# Designing a minibinder against a family 4 uracil-DNA glycosylase

The target was a family 4 uracil-DNA glycosylase from Lactobacillaceae.

Target sequence: MFYTNNNKLGVRIVETYLSTDQVKLARQLVTDNDNLEGLVISAGSLDPKLVLVAEAPGAKEIETGLPFMGPSGQELNKWLDYLGIKRTEVYFAKTVFGRPFKLKAERKSDRKPTNAELKAFAPLLDAELTHFTDRLIVPVGGTALSRLLGKQATITNLHGQLITAPVQRLDPVTNKYELTQQTYQLFPLFHPSYVRRFPSKRNLAYQDLDILKQLLNP

Starting binder: MSSSSFTEEQRAERARQRKIVEKIADELAEELIREGLPGLTRKTNILVPVPFPDGTIWTIFYIPPDLQ

Structure prediction before any mutation:
């Protein structure tokens, strides 16, 4: 959702299932980690047709406060258009809420979140998912998938399949993942950056989208 | 999918909430500009949660100045 302030300060107004304390925690987690920047919380429709779980915000997303900016985001937008899903019908969750970066020749570049970062943000995603036991969860890319289903779950094996399973949640006492009591319906998709880097995978990605389209409109 | 869509009453309430949040966002934006945009950086953004009695939480998010 987008709202522009006429005093030249850009404003976004979003809805979230995160509590006030959870938003504060997300901000603190980014503040305390020198290798994360920006803050883009999970947000979107509270009555979604589907829930996307992405790895992390990218450089363009933290700069604009809008989901689906940048080349990978533009590809994902094409997929939503193909599915006939409006952006206002999606809840956008993330495994981490700050942009993971590394310095290369004094330039920032994207990196995958570390396991420690994934665990630090896990209580936020865990809490959000409790609102979506009756919604289709779409992990986008291998990191989001393995965060939900464990390291043995690979995007290569599971993409384009409807999976009914409990998901990982972090036990705060042991700092280890355990499985939820409830099950979820998941439909993993390749990460858009993978399809962009390997155009030969585009047909396979769209075959997955055809299946997803049918699941959304039975 | 066993979930239900929002009712017409729920949609109307959300529209009312949105107008309230837009007004808050405008008023706070004026204050931030007067104060020189403290705390709005690429490291962290300013996020202002606005909770409502029905459990809905709207969040106002201000874009870092170096993108404007």
């Amino acid at each position: 959702m987008f709202y522009t302030n006429n005093n030249k300060l850009g404003v976004r107004i979003v809805e979230t299932y995160l509590s006030t304390d959870q938003v504060k925690l997300a901000r603190q987690l980014v503040t305390d980690n020198d290798n994360l920047e920006g803050l883009v919380i999970s947000a979107g429709s509270l009555d979604p047709k589907l829930v996307l779980v992405a790895e992390a915000p990218g450089a363009k997303e933290i700069e604009t406060g809008l989901p689906f900016m940048g080349p990978s985001g533009q590809e994902l937008n094409k997929w939503l258009d193909y599915l006939g899903i409006k952006r206002t019908e999606v809840y956008f969750a993330k495994t981490v809420f700050g942009r993971p970066f590394k310095l290369k020749a004094e330039r920032k570049s994207d990196r995958k979140p570390t396991n420690a970062e994934l665990k630090a943000f896990a209580p936020l995603l865990d809490a959000e998912l409790t609102h979506f036991t009756d919604r289709l969860i779409v992990p986008v890319g291998g990191t989001a998938l393995s965060r939900l289903l464990g390291k043995q779950a690979t995007i290569t094996n599971l993409h384009g399949q409807l999976i009914t399973a409990p998901v990982q949640r972090l036990d705060p006492v042991t700092n280890k993942y355990e499985l939820t009591q409830q099950t979820y319906q998941l439909f993993p998709l390749f990460h858009p950056s993978y399809v962009r880097r390997f155009p030969s995978k585009r047909n396979l990605a769209y075959q997955d989208l055809d299946i997803l389209k049918q699941l959304l409109n039975p | 999918m066993s979930s239900s869509s929002f009712t017409e009453e729920q949609r109307a309430e959300r529209a009312r909430q949105r107008k309230i949040v837009e007004k808050i966002a405008d008023e706070l934006a004026e204050e931030l500009i007067r104060e020189g945009l403290p705390g709005l950086t690429r490291k962290t953004n300013i996020l202002v949660p606005v909770p409502f009695p029905d459990g809905t939480i709207w969040t106002i998010f201000y874009i870092p100045p170096d993108l404007q």

All structures and binding effects described here were computed, and none was measured.

## Round 1: p.Thr59Val

Binder Thr59 lay in the second strand of a starting design that had no reliable docking position. Grafting in p.Thr59Val greatly improved the predicted grip, and the replacement was kept. Val59 formed a backbone hydrogen bond with target Val14 and packed against target Ile41. Trading a hydroxyl for a methyl probably suited this hydrophobic spot and let the two chains pair strands.

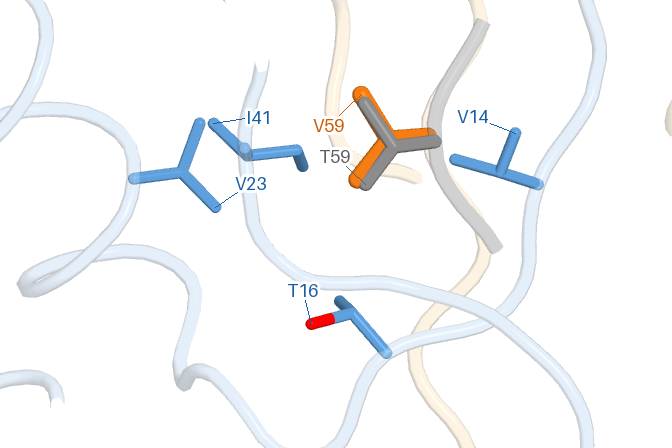
The p.Thr59Val site with target Val14, Thr16, Val23 and Ile41, showing the old side chain in gray, the new in orange and target residues in blue. Throughout, dashed lines are the polar contacts of just the one model drawn; the text counts only contacts that most of the models share.

## Round 2: p.Pro49Gln + p.Ile63Glu

Binder Pro49, in the first strand, rested on target Thr20. Binder Ile63, in the second, paired with target Gly10 and touched target Glu63 and Thr64. The double variant's predicted affinity sank far below that of the best design so far. It no longer docked convincingly. A carboxylate beside target Glu63 may have been repelled, although losing the proline could also have mattered.

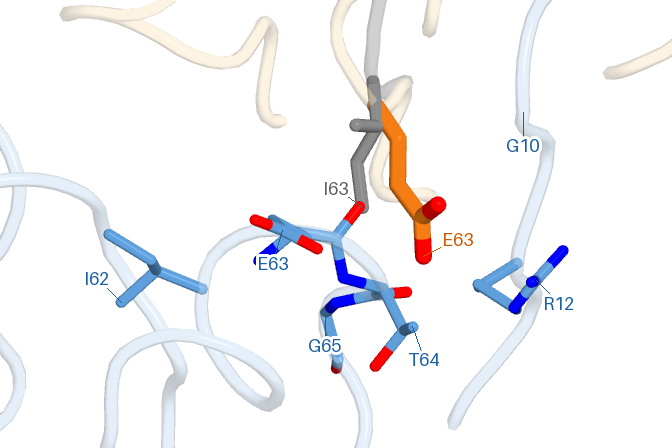
The p.Ile63Glu site, overlaid on the earlier design's pose, with target Gly10, Glu63 and Thr64.

## Round 3: p.Ala25Val

Ala25, in the binder's helix, packed against target Ile13. With p.Ala25Val in the sequence, computed affinity was much lower. Valine reached target Tyr3 and Val11 as well, but binder Glu22, Leu37 and Leu47 lost target Ile13, Leu9 and Val23, respectively. The branched side chain probably took too much room and disturbed the surrounding fit.

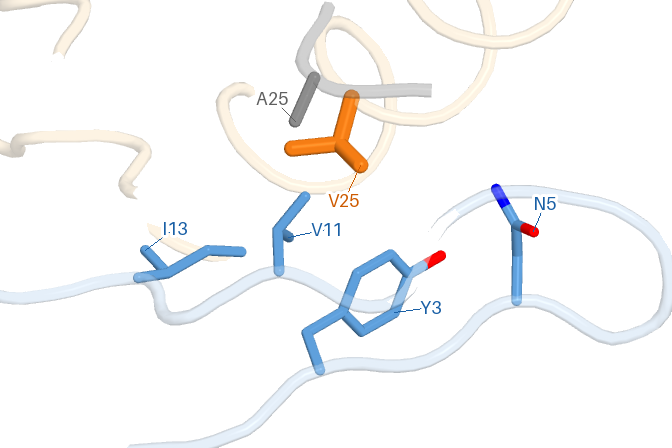
The p.Ala25Val site with target Tyr3, Val11 and Ile13.

## Round 4: p.Phe61Ile + p.Ile63Thr

Binder Phe61 paired with target Arg12 and lay against it and Gly65, while binder Ile63 still paired with target Gly10. For predicted binding, this combination was an improvement over the best design so far, and both replacements were carried forward.

The backbone bonds survived. Ile61 now packed on target Val14, and Thr63 kept target Thr64 but let go of target Glu63. Isoleucine favors strands and may have fitted Val14 better, while threonine plausibly suited its polar neighbors. Their contributions could not be separated.

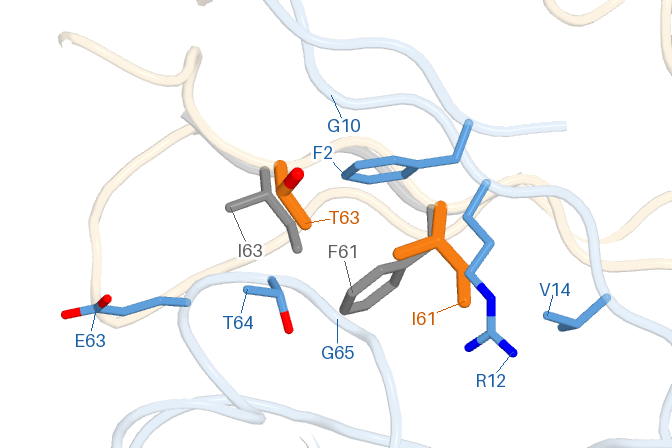
The p.Phe61Ile + p.Ile63Thr sites with target Gly10, Arg12, Val14 and Thr64.

## Round 5: p.Ser5Asn

Ser5, in the binder's N-terminal loop, only grazed target Asp47. Introducing p.Ser5Asn left the modelled grip essentially unchanged, so serine stayed. The Asn5 backbone and binder Ser4 both hydrogen-bonded to target Asp47, but Ser4 lost its bond to target Arg135. The loop seemed merely to exchange polar partners.

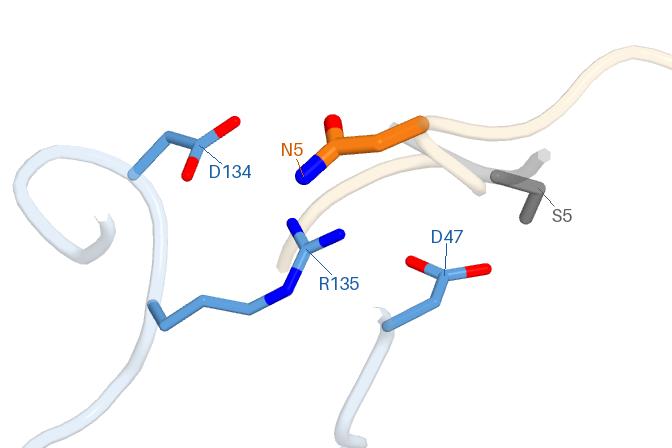
The p.Ser5Asn site with target Asp47, Asp134 and Arg135.

## Round 6: p.Ile57Val + p.Trp58Phe

In the binder's second strand, Ile57 paired with and packed on target Thr16, and Trp58 covered target Ile13 and Glu15. This variant's predicted affinity rose above that of the best design so far, and both replacements were adopted.

The smaller residues kept the same contacts. Binder Arg18 gained packing on target Ile13 and a hydrogen bond to its backbone, while binder Arg14 lost a salt bridge to target Glu15. Less bulk may have let the helix settle closer, though neither replacement was tested alone.

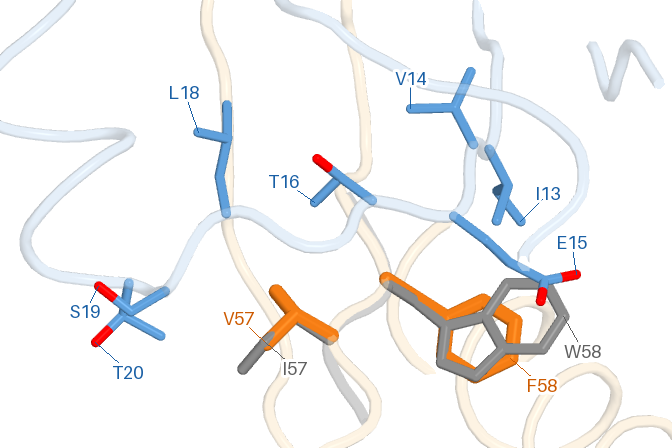
The p.Ile57Val + p.Trp58Phe sites with target Ile13, Glu15 and Thr16.

## Round 7: p.Arg18Phe + p.Leu47Ile

Arg18 held the binder's helix against target Ile13, and Leu47, in its first strand, packed among target Val23, Leu39 and Ile41. Once both replacements were in, expected affinity was lower. Phe18 touched target Phe2 and Ile13 but could not supply arginine's hydrogen bond, and Ile47 retained only target Leu39. Either the missing donor or isoleucine's different branching could explain the decline.

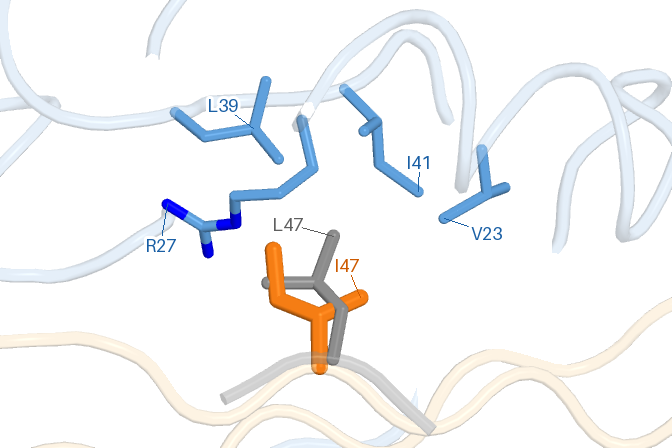
The p.Leu47Ile site with target Val23, Leu39 and Ile41.

## Round 8: p.Asn45Lys + p.Pro49Ser

Asn45, in a binder loop, hydrogen-bonded to target Arg27 through both backbone and side chain, and also to the backbone of target Leu39. Binder Pro49 sat on target Thr20. In modelled binding, the pair was a step backward from the best design so far.

Ser49 still touched target Thr20. Lys45 kept the backbone bond to target Arg27, but its side chain turned to the backbone of target Ile62 and Glu63. Lysine cannot both donate and accept hydrogen bonds as an amide does, which may have cost the loop its anchor.

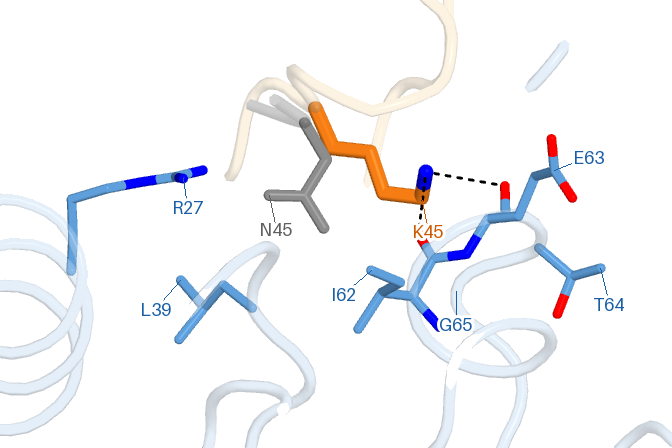
The p.Asn45Lys site with target Arg27, Leu39, Ile62 and Glu63.

## Round 9: p.Ile60Gln + p.Thr63Asn

Binder Ile60 only brushed target Val11, Arg12 and Ile13, while binder Thr63 paired with target Gly10. Grafting these replacements onto the best design so far loosened its predicted grip severely. The binder shifted, Gln60 paired with target Arg12, and Asn63 lost the bond to target Gly10. Removing two beta-branched residues probably let the strand slip out of register.

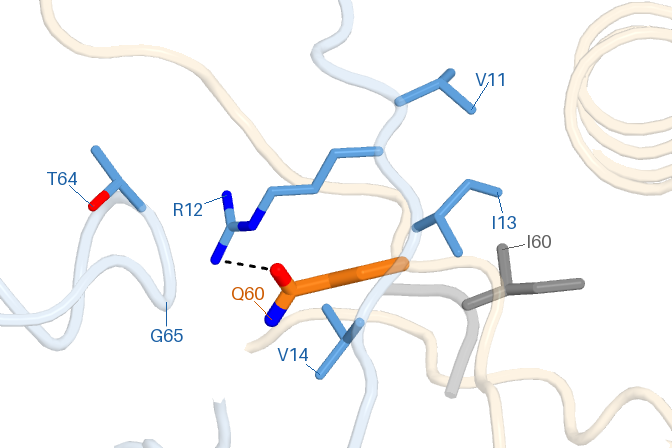
The p.Ile60Gln site with target Val11, Arg12, Ile13 and Val14.

## Round 10: p.Phe58Met + p.Ile61Met

Binder Phe58 lay over target Ile13 and Glu15, and binder Ile61 packed on target Val14. The variant's computed affinity fell below that of the best design so far. Met58 lost target Ile13, and Met61 kept its backbone bond to target Arg12 but lost target Val14. Flexible methionines apparently preserved the hydrophobicity without the shape.

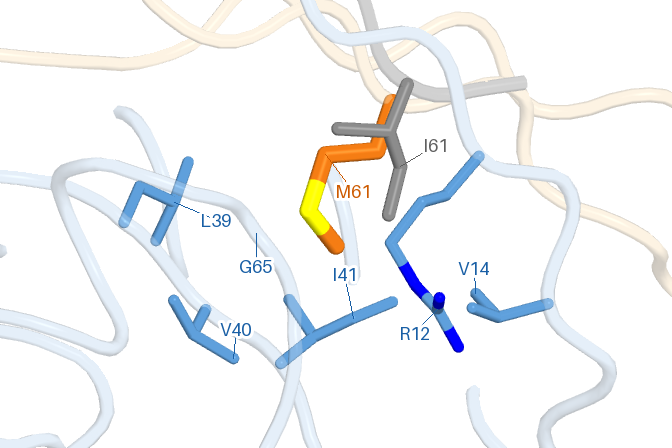
The p.Ile61Met site with target Arg12, Val14 and Ile41.

## Round 11: p.Phe58Asp + p.Thr63Pro

Binder Phe58 covered target Ile13 and Glu15, and binder Thr63 closed the strand pairing at target Gly10. With both replaced, predicted affinity was far lower. Asp58 gave up the packing and put a negative charge beside target Glu15. Pro63, which has no amide hydrogen, touched target Gly10 without bonding to it. Both changes were plausible liabilities.

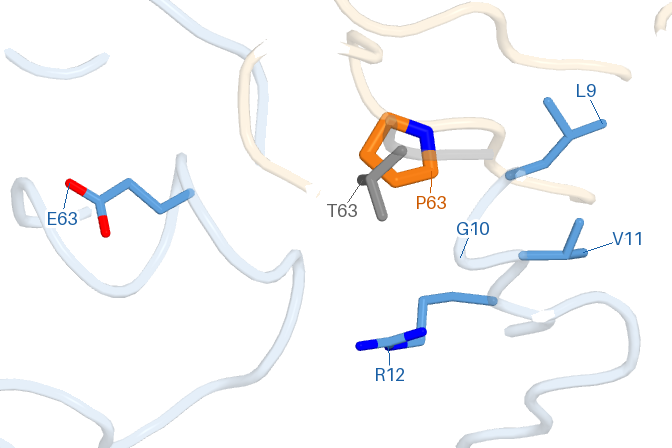
The p.Thr63Pro site with target Leu9, Gly10 and Val11.

## Round 12: p.Asp26Glu

Asp26, in the binder's helix, had no persistent contact with the target. For expected binding, p.Asp26Glu was neither a gain nor a loss, and it was not retained. Glutamate found no steady partner either, consistent with a position outside the interface.

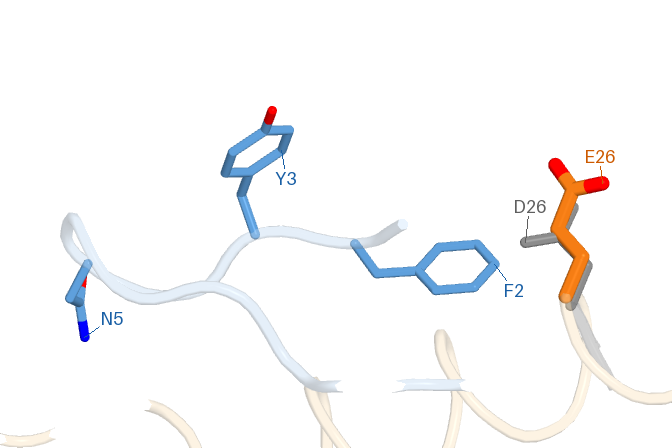
The p.Asp26Glu site with target Phe2, Tyr3 and Asn5.

## Round 13: p.Asn45Asp + p.Ile61Val

Binder Asn45 bridged target Arg27 and Leu39, and binder Ile61 rested on target Val14. Together the replacements greatly weakened the modelled grip. Despite its complementary charge, Asp45 kept only the backbone bond to target Arg27, and it lacked a side-chain donor for target Leu39. The shorter Val61 packed on target Arg12 instead of Val14, and binder Arg18 lost target Ile13. Either replacement may have unseated the binder.

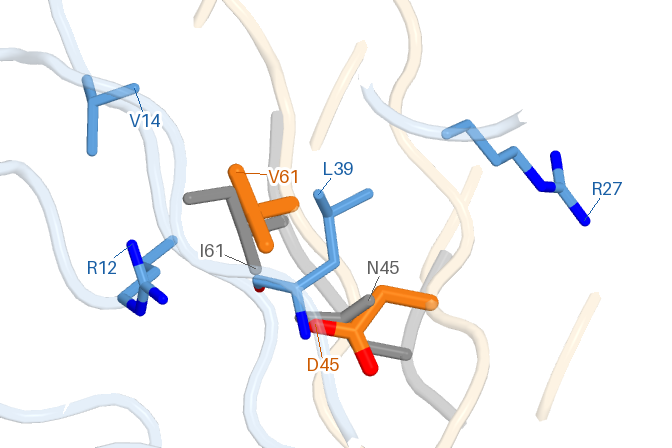
The p.Asn45Asp + p.Ile61Val sites with target Arg12, Val14, Arg27 and Leu39.

## Round 14: p.Ala29Leu + p.Tyr62Arg

Ala29, in the binder's helix, skimmed target Leu9, while Tyr62, in its second strand, packed on target Leu9 and Val11. This variant's predicted affinity dropped far below that of the best design so far. Leu29 gained target Leu9, but Arg62 hardly engaged either residue, and binder Asn45 lost a bond to target Arg27. A charge probably suited this hydrophobic patch poorly, though leucine may also have crowded it.

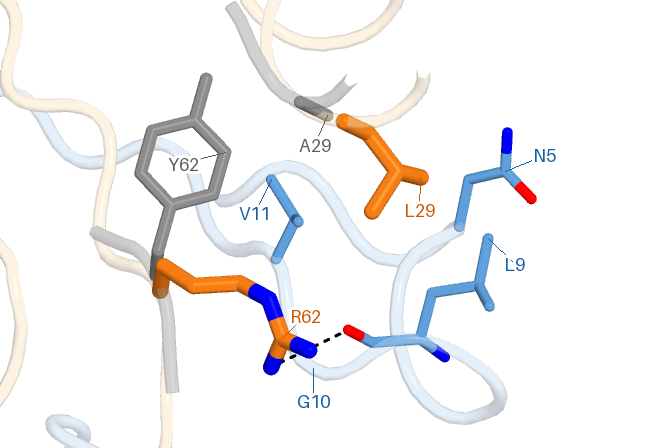
The p.Ala29Leu + p.Tyr62Arg sites with target Leu9, Gly10 and Val11.

## Round 15: p.Asp26Asn + p.Tyr62Met

Binder Asp26 had no steady target partner, whereas binder Tyr62 covered target Leu9 and Val11. Once both replacements were in, computed affinity was about the same, and neither was kept. Asn26 stayed clear of the target, and Met62 held target Leu9 alone. Hydrophobic cover of Leu9 seemed to matter more here than an aromatic ring.

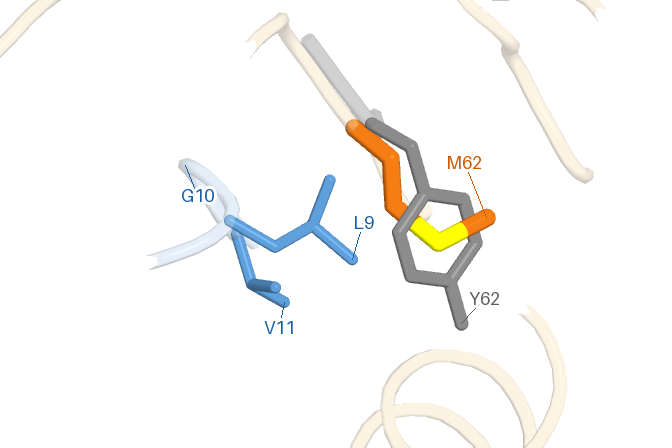
The p.Tyr62Met site with target Leu9, Gly10 and Val11.

## Round 16: p.Leu32Ile + p.Ile61Phe

Leu32, in the binder's helix, was only marginally in contact with target Leu9, and binder Ile61 packed on target Val14. In predicted binding, this pair was a large step backward. Ile32 engaged target Leu9, and Phe61 touched target Arg12, Val14 and Gly65. However, binder Arg18 and Asn45 each lost a hydrogen bond, and binder Leu37 lost target Leu9. The larger ring, or the new branching in the helix, may have displaced these anchors.

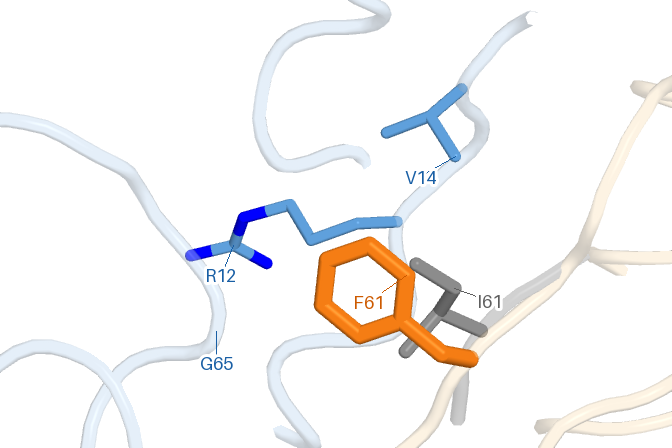
The p.Ile61Phe site with target Arg12, Val14 and Gly65.

## Round 17: p.Val21Phe + p.Leu47Met

Val21, in the binder's helix, packed on target Ile13, and binder Leu47 sat among target Val23, Leu39 and Ile41. Grafting in both replacements sharply loosened the predicted grip. Met47 kept all three partners, but Phe21 scarcely reached target Ile13, binder Arg18 stopped packing there, and the binder moved. The ring was probably too large for the space, although a contribution from methionine could not be excluded.

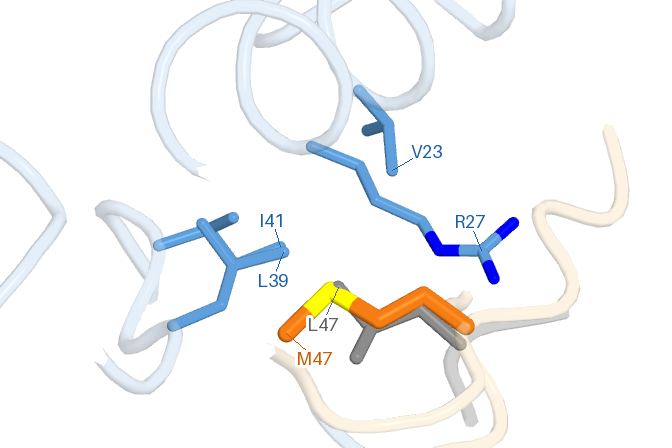
The p.Leu47Met site with target Val23, Leu39 and Ile41.

## What the target wants from a binder

The best design overall came from round 6 and carried p.Ile57Val + p.Trp58Phe + p.Thr59Val + p.Phe61Ile + p.Ile63Thr. It had a confidently modelled interface and was predicted to bind far better than the starting design.

Final binder: MSSSSFTEEQRAERARQRKIVEKIADELAEELIREGLPGLTRKTNILVPVPFPDGTVFVIIYTPPDLQ

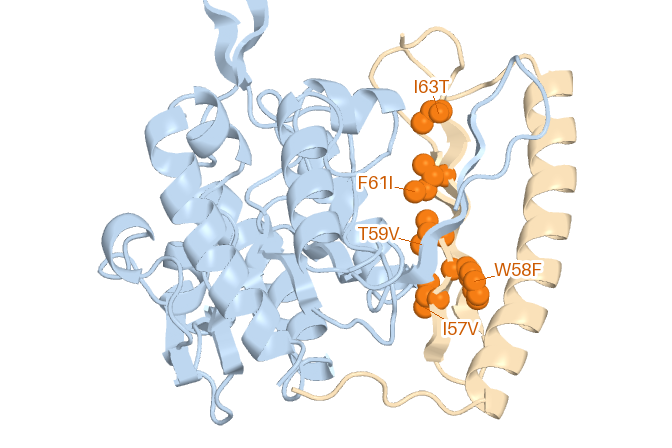
The final complex, with the target in pale blue, the binder in pale orange and side chains that differ from the start as orange spheres.

The predictions favored a binder strand paired with the target's own, with beta-branched Val57, Val59, Ile61 and Thr63 bonding to the backbone of target Thr16, Val14, Arg12 and Gly10, respectively. Valine at binder position 59, against target Ile41, was the only gain traced to a single replacement.

Around that strand, the models favored closely fitted hydrophobic residues on the binder: Phe58, Val21 and Ala25 by target Ile13, tyrosine or methionine at 62 on target Leu9, and Leu47 among target Val23, Leu39 and Ile41. They also favored binder Arg18 bonding to the backbone of target Ile13, and a neutral amide at binder position 45 bridging target Arg27 and Leu39. Binder positions 5 and 26 tolerated the conservative changes tried.

Extra bulk at binder positions 21 and 25, acidic residues facing target Glu15 or Glu63, a charge at binder position 62 and loss of beta-branching along the paired strand all accompanied weaker predicted binding. Most were tested in pairs, so the individual blame remained uncertain.